Design review of a computed minibinder against bacterial methylglyoxal synthase

The target is methylglyoxal synthase from Bacteria, and the chain shown may be one domain of it.

Target sequence: MNIGLIAHDAKKKLMQNFCIAYRSILSKNDLYATGTTGRLVEEVTNLTVHKYLAGHLGGDQQLGAQIEHNQMDLVIFLRDPLSPKNHEPDVNIIVKLCDMHNIPLATNLASAELLIKSLDRGDMEWREMYK

Starting minibinder, the first reference: SEEERRRAEEALRMAEEAAERFRAEGRLDEAELTRTGREVRLLSRGTALEVLAMIWRAFRPSMKTEEDRAELISIMKRGVHA

Backbone model:
Amino acid sequence: MNIGLIAHDAKKKLMQNFCIAYRSILSKNDLYATGTTGRLVEEVTNLTVHKYLAGHLGGDQQLGAQIEHNQMDLVIFLRDPLSPKNHEPDVNIIVKLCDMHNIPLATNLASAELLIKSLDRGDMEWREMYK
Amino acid sequence: SEEERRRAEEALRMAEEAAERFRAEGRLDEAELTRTGREVRLLSRGTALEVLAMIWRAFRPSMKTEEDRAELISIMKRGVHA
């Protein structure tokens, strides 16, 4: 399963902690992130992360294209609900792209924990019927 | 779009064929499939990917082994890409 990992700056530490907590599930899957988020996750885990460019250099668009072409199976996007910076990816764009293909999306930790456990149970294998 | 609706209709037909096969082999949980199958049909106006998610949920109680799950995926995949 292809898992997209996206985090606003204020949530990058939370993303690292999430990936530590769920390393055993994440290691069975293919992980995609921008260069900054990917490096931060690898730094605290032994996970292999497919890193696009840094977000401000076009990495967000690369991840968005993967979602738009229905090549992502789960997206975990830990967003800043208060004051995201102007260069950070727009949640509404990612929501729209996921909705185009019925892709499960989590925008907070509680949802991310529910979805990663659901993925590990095989609840998302219906995506293989379409591929 | 018209193509997505066509694929969703094909998915529903393939689900019926899978149900008939599994029933003939005594592998179908009829009570669970009937209960969730009505929901799948009420929501069948969705995209193919939305319909497939509901079909998977409807068949999941009948899928006892990894081989059962792989067989259902194979049947549905052929129909969606036909």

How each mutation affected binding was judged from computed models of the complex and of its interface; neither the structures nor the outcomes were measured.

The first mutant combined R to K at position 7 with I to V at position 73. Together they were predicted to be harmless, ranking about level with the reference. R7, in the binder's helix 1, had hydrogen-bonded to the target's Y130; K7 lay against that same tyrosine instead. I73, in helix 4, had rested on the target's E128 and M129, and V73 kept both contacts. The likely reason is that valine, though one carbon smaller, is still greasy enough to cover the methionine. Neither mutation was carried forward, so the start remained the reference.

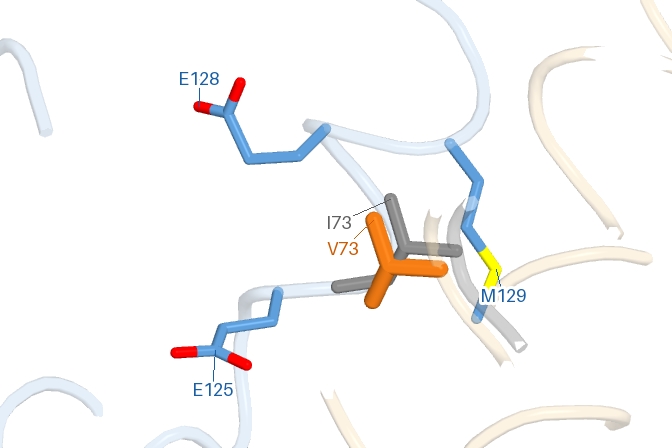
I to V at position 73, with the old side chain in gray, the new one in orange and the target's E125, E128 and M129 in blue. Each close-up shows one of several predicted models, with close polar atoms joined by dashes; the description keeps to bonds found in a majority of the models.

The second mutant paired L to A at position 52 with I to P at position 73. It ranked lower than the reference. L52 sits in helix 3, where it had packed against the target's M129 and Y130, while I73 had covered E128 and M129 from helix 4. The model of the mutant was too uncertain for its new contacts to be read. Proline fits poorly inside a helix, and alanine offers much less surface than leucine, so either change could have done the damage. The reference stayed as it was.

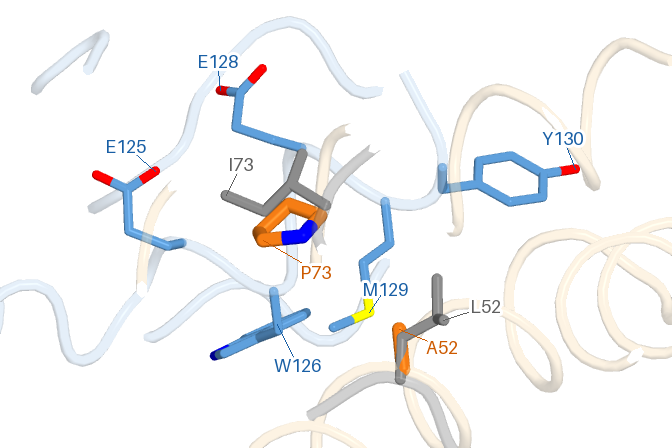
L to A at position 52 and I to P at position 73, shown with the target's E125, W126, E128, M129 and Y130.

Next came M to H at position 76 together with V to I at position 80, both in helix 4. Predicted binding was far weaker. In the reference, M76 had lain against the target's M129 and V80 against its Y130, two greasy contacts side by side. No trustworthy placement of the mutant emerged. Histidine is more polar than methionine and so probably a poorer partner for M129, but the two mutations were not separated. Neither was kept.

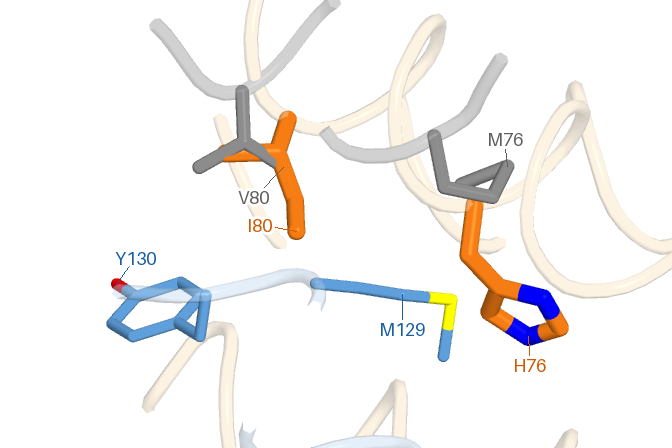
M to H at position 76 and V to I at position 80, with the target's M129 and Y130.

Another helix 4 pair followed: K to I at position 77 and H to F at position 81. The mutant was computed to be strongly unfavorable. K77 had rested on the target's M129. H81 had done more, its side chain hydrogen-bonding to the backbone of Y130 and K131 while also lying against K131. The mutant's own contacts could not be established. Phenylalanine cannot form a side-chain hydrogen bond of that kind, which may explain part of the loss. The reference did not change.

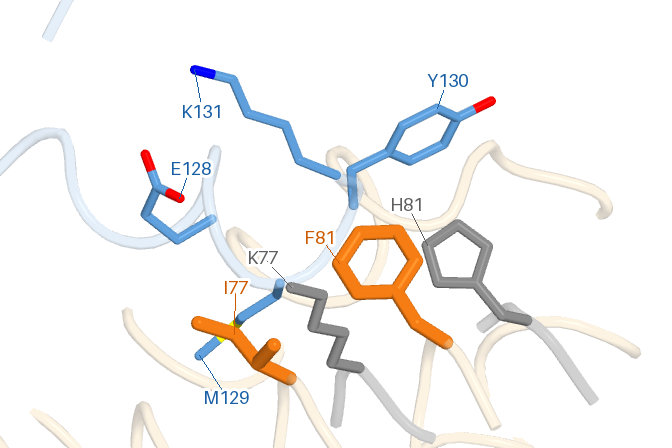
K to I at position 77 and H to F at position 81, the mutant laid onto the reference's pose, with the target's E128, M129, Y130 and K131.

In helix 3, one mutant took E to F at position 50 and L to F at position 52. It ranked far lower. E50 had sat against the target's N102, a polar loop residue, and L52 against M129 and Y130. The prediction did not settle on a reliable interface for the pair. Phenylalanine is bulkier than leucine and, unlike glutamate, uncharged and greasy, so a poor fit at either position is plausible. The start was still the reference.

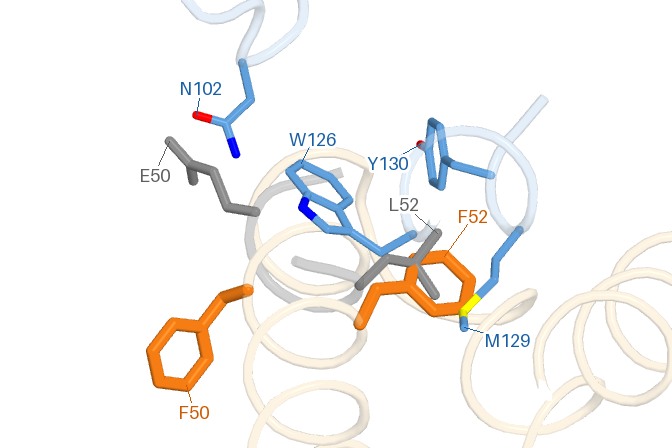
E to F at position 50 and L to F at position 52, with the target's N102, W126, M129 and Y130.

The following mutant changed L to I at position 52 and K to M at position 77. Predicted affinity was far lower. Both original residues touched the target's M129, and L52 also reached Y130. What replaced those contacts is unknown, because the modelled pose was not dependable. Isoleucine is as greasy as leucine and the same size, so if position 52 was to blame, the branching of the side chain close to the helix may have mattered. Neither mutation went forward.

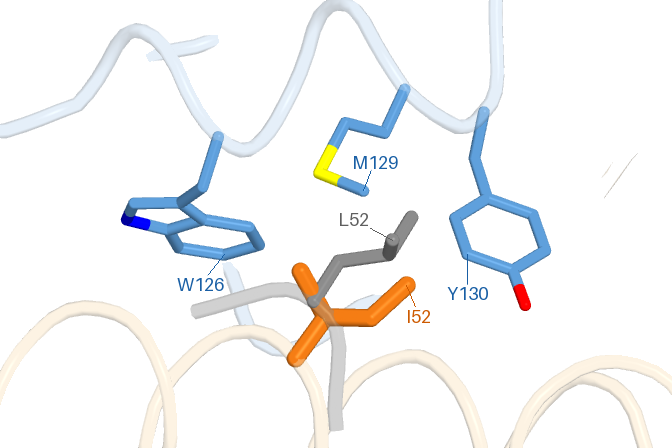
L to I at position 52, with the target's W126, M129 and Y130.

L to V at position 52 was then joined with H to D at position 81. The result was predicted to be very harmful. L52 had covered M129 and Y130 on the target; H81 had hydrogen-bonded to the backbone of Y130 and K131 and lain against K131. The mutant gave no clear picture of its interface. Valine is shorter than leucine and probably covers less, while aspartate's negative charge near K131 was evidently not enough to rescue the pair. The reference was retained.

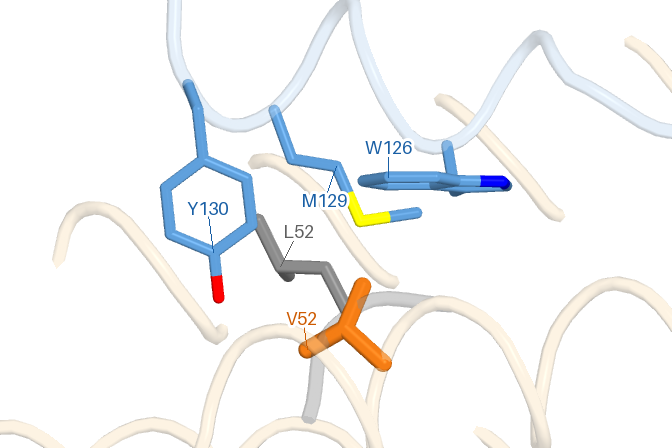
L to V at position 52, with the target's W126, M129 and Y130.

Two helix 3 mutations came next, L to M at position 52 and R to K at position 60. The mutant ranked far lower than the reference. Besides the leucine's contacts with M129 and Y130, the reference had R60 hydrogen-bonding to the backbone of the target's R121 and forming a salt bridge with D123. Lysine keeps the positive charge and methionine stays greasy, so the size of the drop is not explained by lost charge or lost greasiness. With no reliable pose to inspect, the cause stays open. Nothing was carried forward.

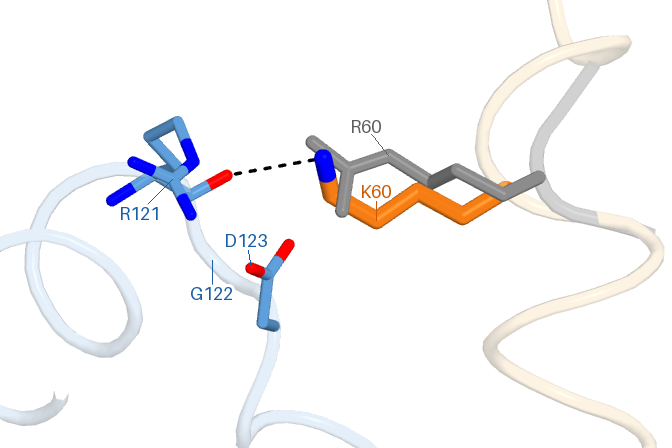
R to K at position 60, with the target's R121, G122 and D123.

R to F at position 7 and W to I at position 56 formed the following mutant. Predicted binding was far weaker. R7 had hydrogen-bonded to the target's Y130 from helix 1. W56, in helix 3, had packed against E125, W126 and M129 and hydrogen-bonded to the backbone of G122. The mutant's contacts could not be resolved. Isoleucine has neither the broad aromatic surface of tryptophan nor its capacity to hydrogen-bond, a likely though unisolated source of the loss. The reference was unaltered.

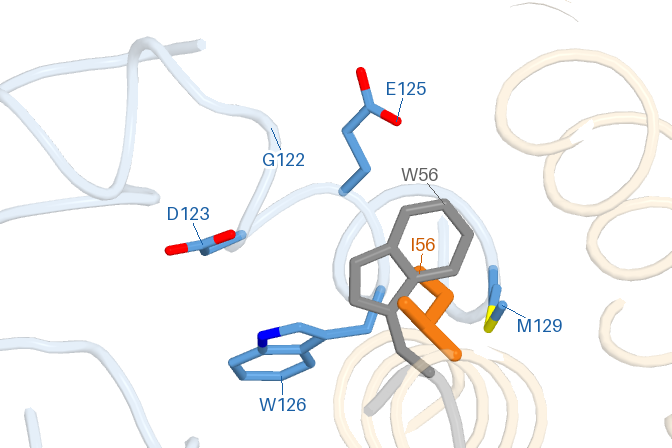
W to I at position 56, the mutant laid onto the reference's pose, with the target's G122, D123, E125, W126 and M129.

The next mutant carried A to L at position 53 and H to W at position 81. It was computed to be unfavorable, though by a smaller margin than the one before it. A53 is a small helix 3 residue that had rested on the target's W126, while H81 had held the backbone of Y130 and K131. No steady arrangement could be read from the mutant. Both new side chains are considerably larger than the old ones, so crowding is a reasonable suspicion. The start remained in place.

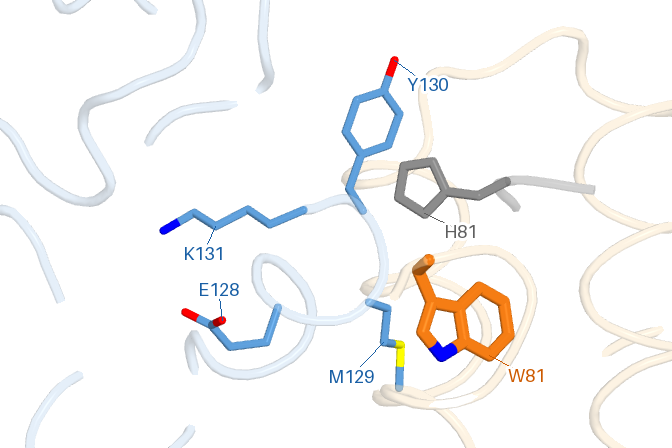
H to W at position 81, the mutant laid onto the reference's pose, with the target's E128, M129, Y130 and K131.

E to W at position 4 was tried together with R to S at position 60. The mutant ranked lower. E4, in helix 1, had hydrogen-bonded to the target's Y130, and R60 had paired with D123 as well as hydrogen-bonding to the backbone of R121. The new interface was not modelled with any certainty. Serine is short and uncharged, so it could not have kept the salt bridge, but the tryptophan at position 4 may have contributed too. Neither mutation was adopted.

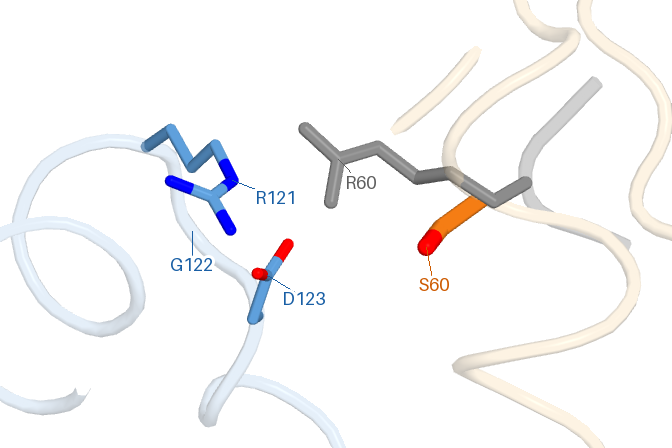
R to S at position 60, with the target's R121, G122 and D123.

L to D at position 52 then appeared alongside K to I at position 77. Predicted affinity was far lower. L52 had covered M129 and Y130, and K77 had also lain against M129. The mutant's pose was again too doubtful to interpret. A charged aspartate is a poor match for the greasy methionine that leucine had covered, which probably hurt, although K77 changed at the same time. The starting design was still the reference.

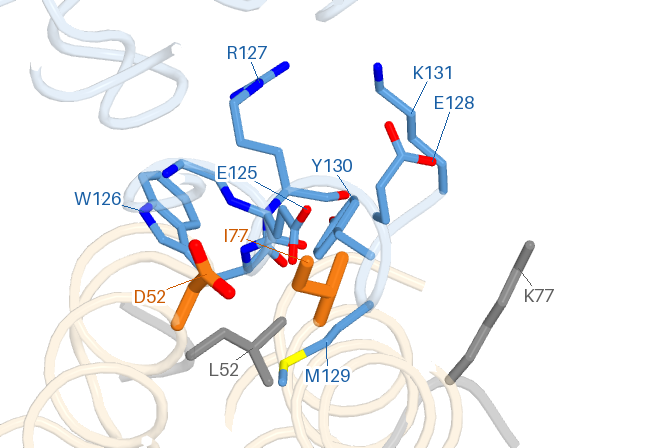
L to D at position 52 and K to I at position 77, the mutant laid onto the reference's pose, with the target's M124, E125, W126, R127, E128, M129, Y130 and K131.

The next mutant combined R to E at position 60 with I to V at position 73. It ranked far higher than the reference, and both mutations were carried forward. The contacts do not fully explain this. E60 had no steady contact with the target, so the salt bridge to D123 and the hydrogen bond to the backbone of R121 were gone; the hydrogen bonds from E4 and R7 to Y130, and from W56 to the backbone of G122, also disappeared. In return, V73 kept E128 and M129 and added E125, while the binder's unmutated R45 came to rest on N70, H101 and Y130. Since I73V had been merely harmless beside R7K, the gain may owe something to the change at position 60 or to the pairing. A small shift of the binder toward contacts around R45 is one possible reading.

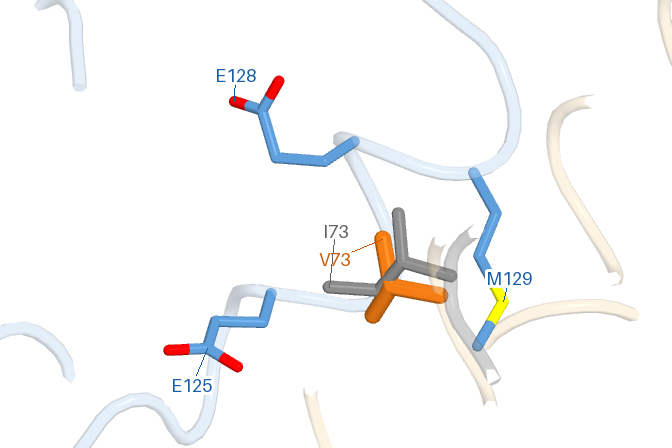
I to V at position 73, with the target's E125, E128 and M129.

Against this new reference, W to H at position 56 was combined with M to V at position 76. The mutant was predicted to be very harmful. W56 still packed against the target's E125, W126 and M129, and M76 still covered M129 from helix 4. The replacements produced no interface that could be trusted. Histidine and valine are both smaller than the residues they replaced, so the surface around M129 was probably less well covered. E60 and V73 remained in the reference, with neither new mutation added.

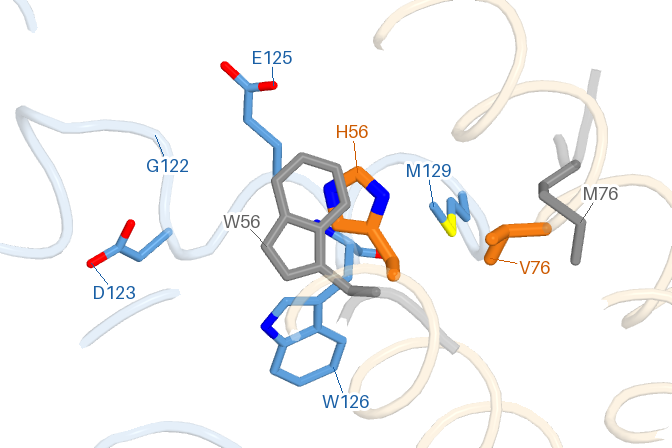
W to H at position 56 and M to V at position 76, the mutant laid onto the reference's pose, with the target's G122, D123, E125, W126 and M129.

E to Y at position 50 and R to T at position 69 followed. Predicted binding was far weaker. E50 had lain against the target's N102, and R69, in helix 4, had made only a marginal contact with E125. How the mutant would sit could not be determined. Threonine removes a positive charge near an acidic residue, and tyrosine replaces a charged side chain with a bulky aromatic one; either may have been costly. The reference held.

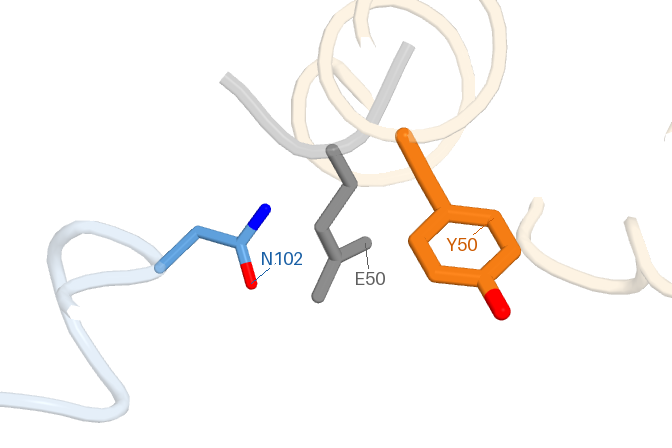
E to Y at position 50, the mutant laid onto the reference's pose, with the target's N102.

R to H at position 45 was paired with V to S at position 80. This mutant ranked far lower. R45 had been resting on the target's N70, H101 and Y130, contacts that arrived with the current reference, and V80 had covered Y130. The mutant's replacements for them could not be seen with confidence. Histidine is shorter than arginine and serine is small and polar, so less of Y130 was probably covered. Both mutations were dropped.

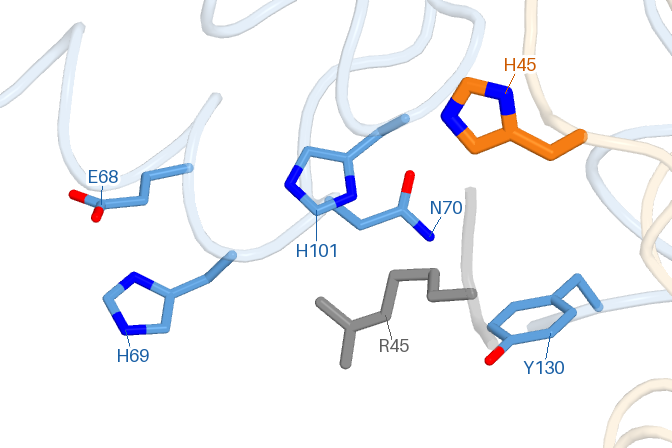
R to H at position 45, the mutant laid onto the reference's pose, with the target's E68, H69, N70, H101 and Y130.

R to A at position 69 came with H to M at position 81. The pair was computed to be strongly unfavorable. R69 had only grazed E125, whereas H81 had hydrogen-bonded to the backbone of Y130 and K131 and packed against K131. The modelled mutant gave no firm contacts. Methionine cannot readily replace histidine's hydrogen bonds, which makes position 81 the likelier culprit, but this was not tested separately. The reference stayed put.

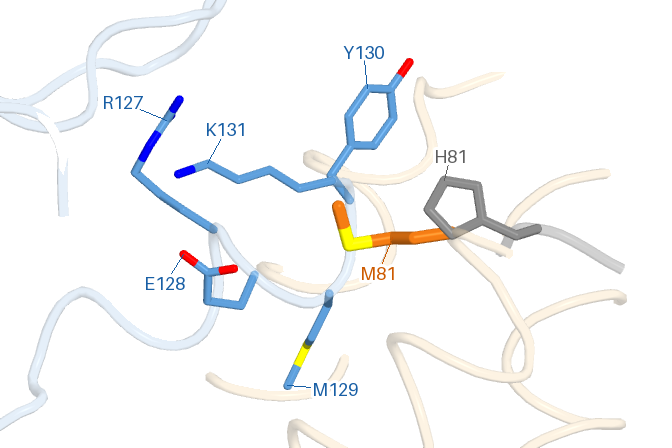
H to M at position 81, the mutant laid onto the reference's pose, with the target's R127, E128, M129, Y130 and K131.

E to G at position 25 was joined with E to R at position 60, the latter restoring the starting residue. The mutant ranked higher than the reference, and both mutations were kept. Position 25 lies in a loop and touched nothing on the target with either residue. E60 had made no steady contact; R60 came just within reach of D123, without the firm salt bridge seen at the start. Opposite charges there may have helped a little, but the contacts are too thin to account for the gain, and the share due to G25 is unknown.

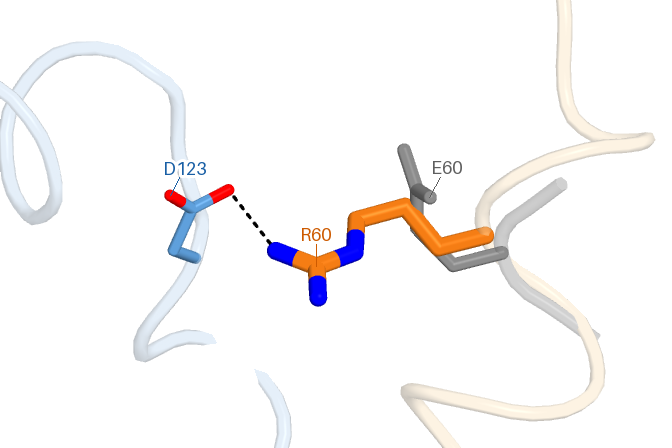
E to R at position 60, with the target's D123.

That mutant was the best design overall, and it ranked far higher than the start. Because R60 had returned, it differed from the starting sequence at only two positions, with G25 and V73.

Final design: SEEERRRAEEALRMAEEAAERFRAGGRLDEAELTRTGREVRLLSRGTALEVLAMIWRAFRPSMKTEEDRAELVSIMKRGVHA

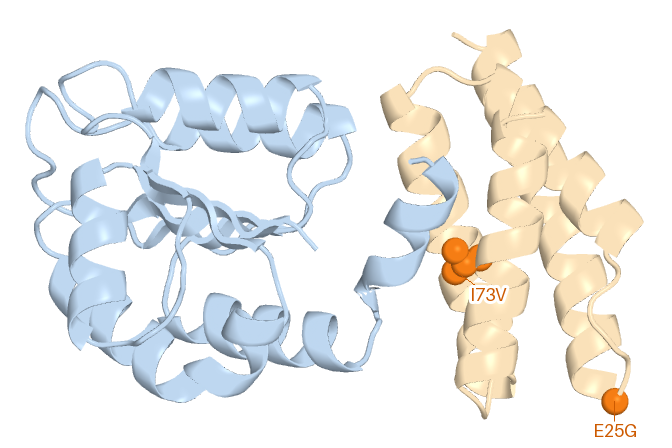
The whole final complex, with the target in pale blue, the binder in pale orange and the side chains that differ from the start as orange spheres.

For this target, the predictions favor a binder whose helices 3 and 4 cover the helix running through W126, M129 and Y130. L52 deserves the most protection: alanine, valine, isoleucine, methionine, phenylalanine and aspartate all appeared in lower-ranking mutants, though always with a second mutation. W56 is best left as a broad aromatic, since isoleucine and histidine both accompanied large losses. M76 and V80 favor greasy side chains of about their present size, and K77 is best kept as lysine. At position 73, valine served well, while proline is best avoided in the helix.

The polar rim needs equal care. H81 hydrogen-bonds to the backbone of Y130 and K131, and none of phenylalanine, tryptophan, methionine or aspartate came through as a substitute. E50 beside N102 is better not made aromatic, and R45 is worth keeping long and positive over N70, H101 and Y130. Position 53 beside W126 probably favors a small residue. Each of these cautions rests on paired mutations.

Position 60 is less settled. Lysine and serine came with losses, glutamate with a large gain and the return to arginine with a further one, always beside another mutation, so a strong salt bridge to D123 does not look essential. The helix 1 hydrogen bonds from E4 and R7 also seem dispensable, as they were absent from the best design. A48, L49 and L72 touch the target but were never varied; they are sensible to preserve until tested. E66 sits near the target's E125 with the same charge, which makes it a reasonable position to examine next.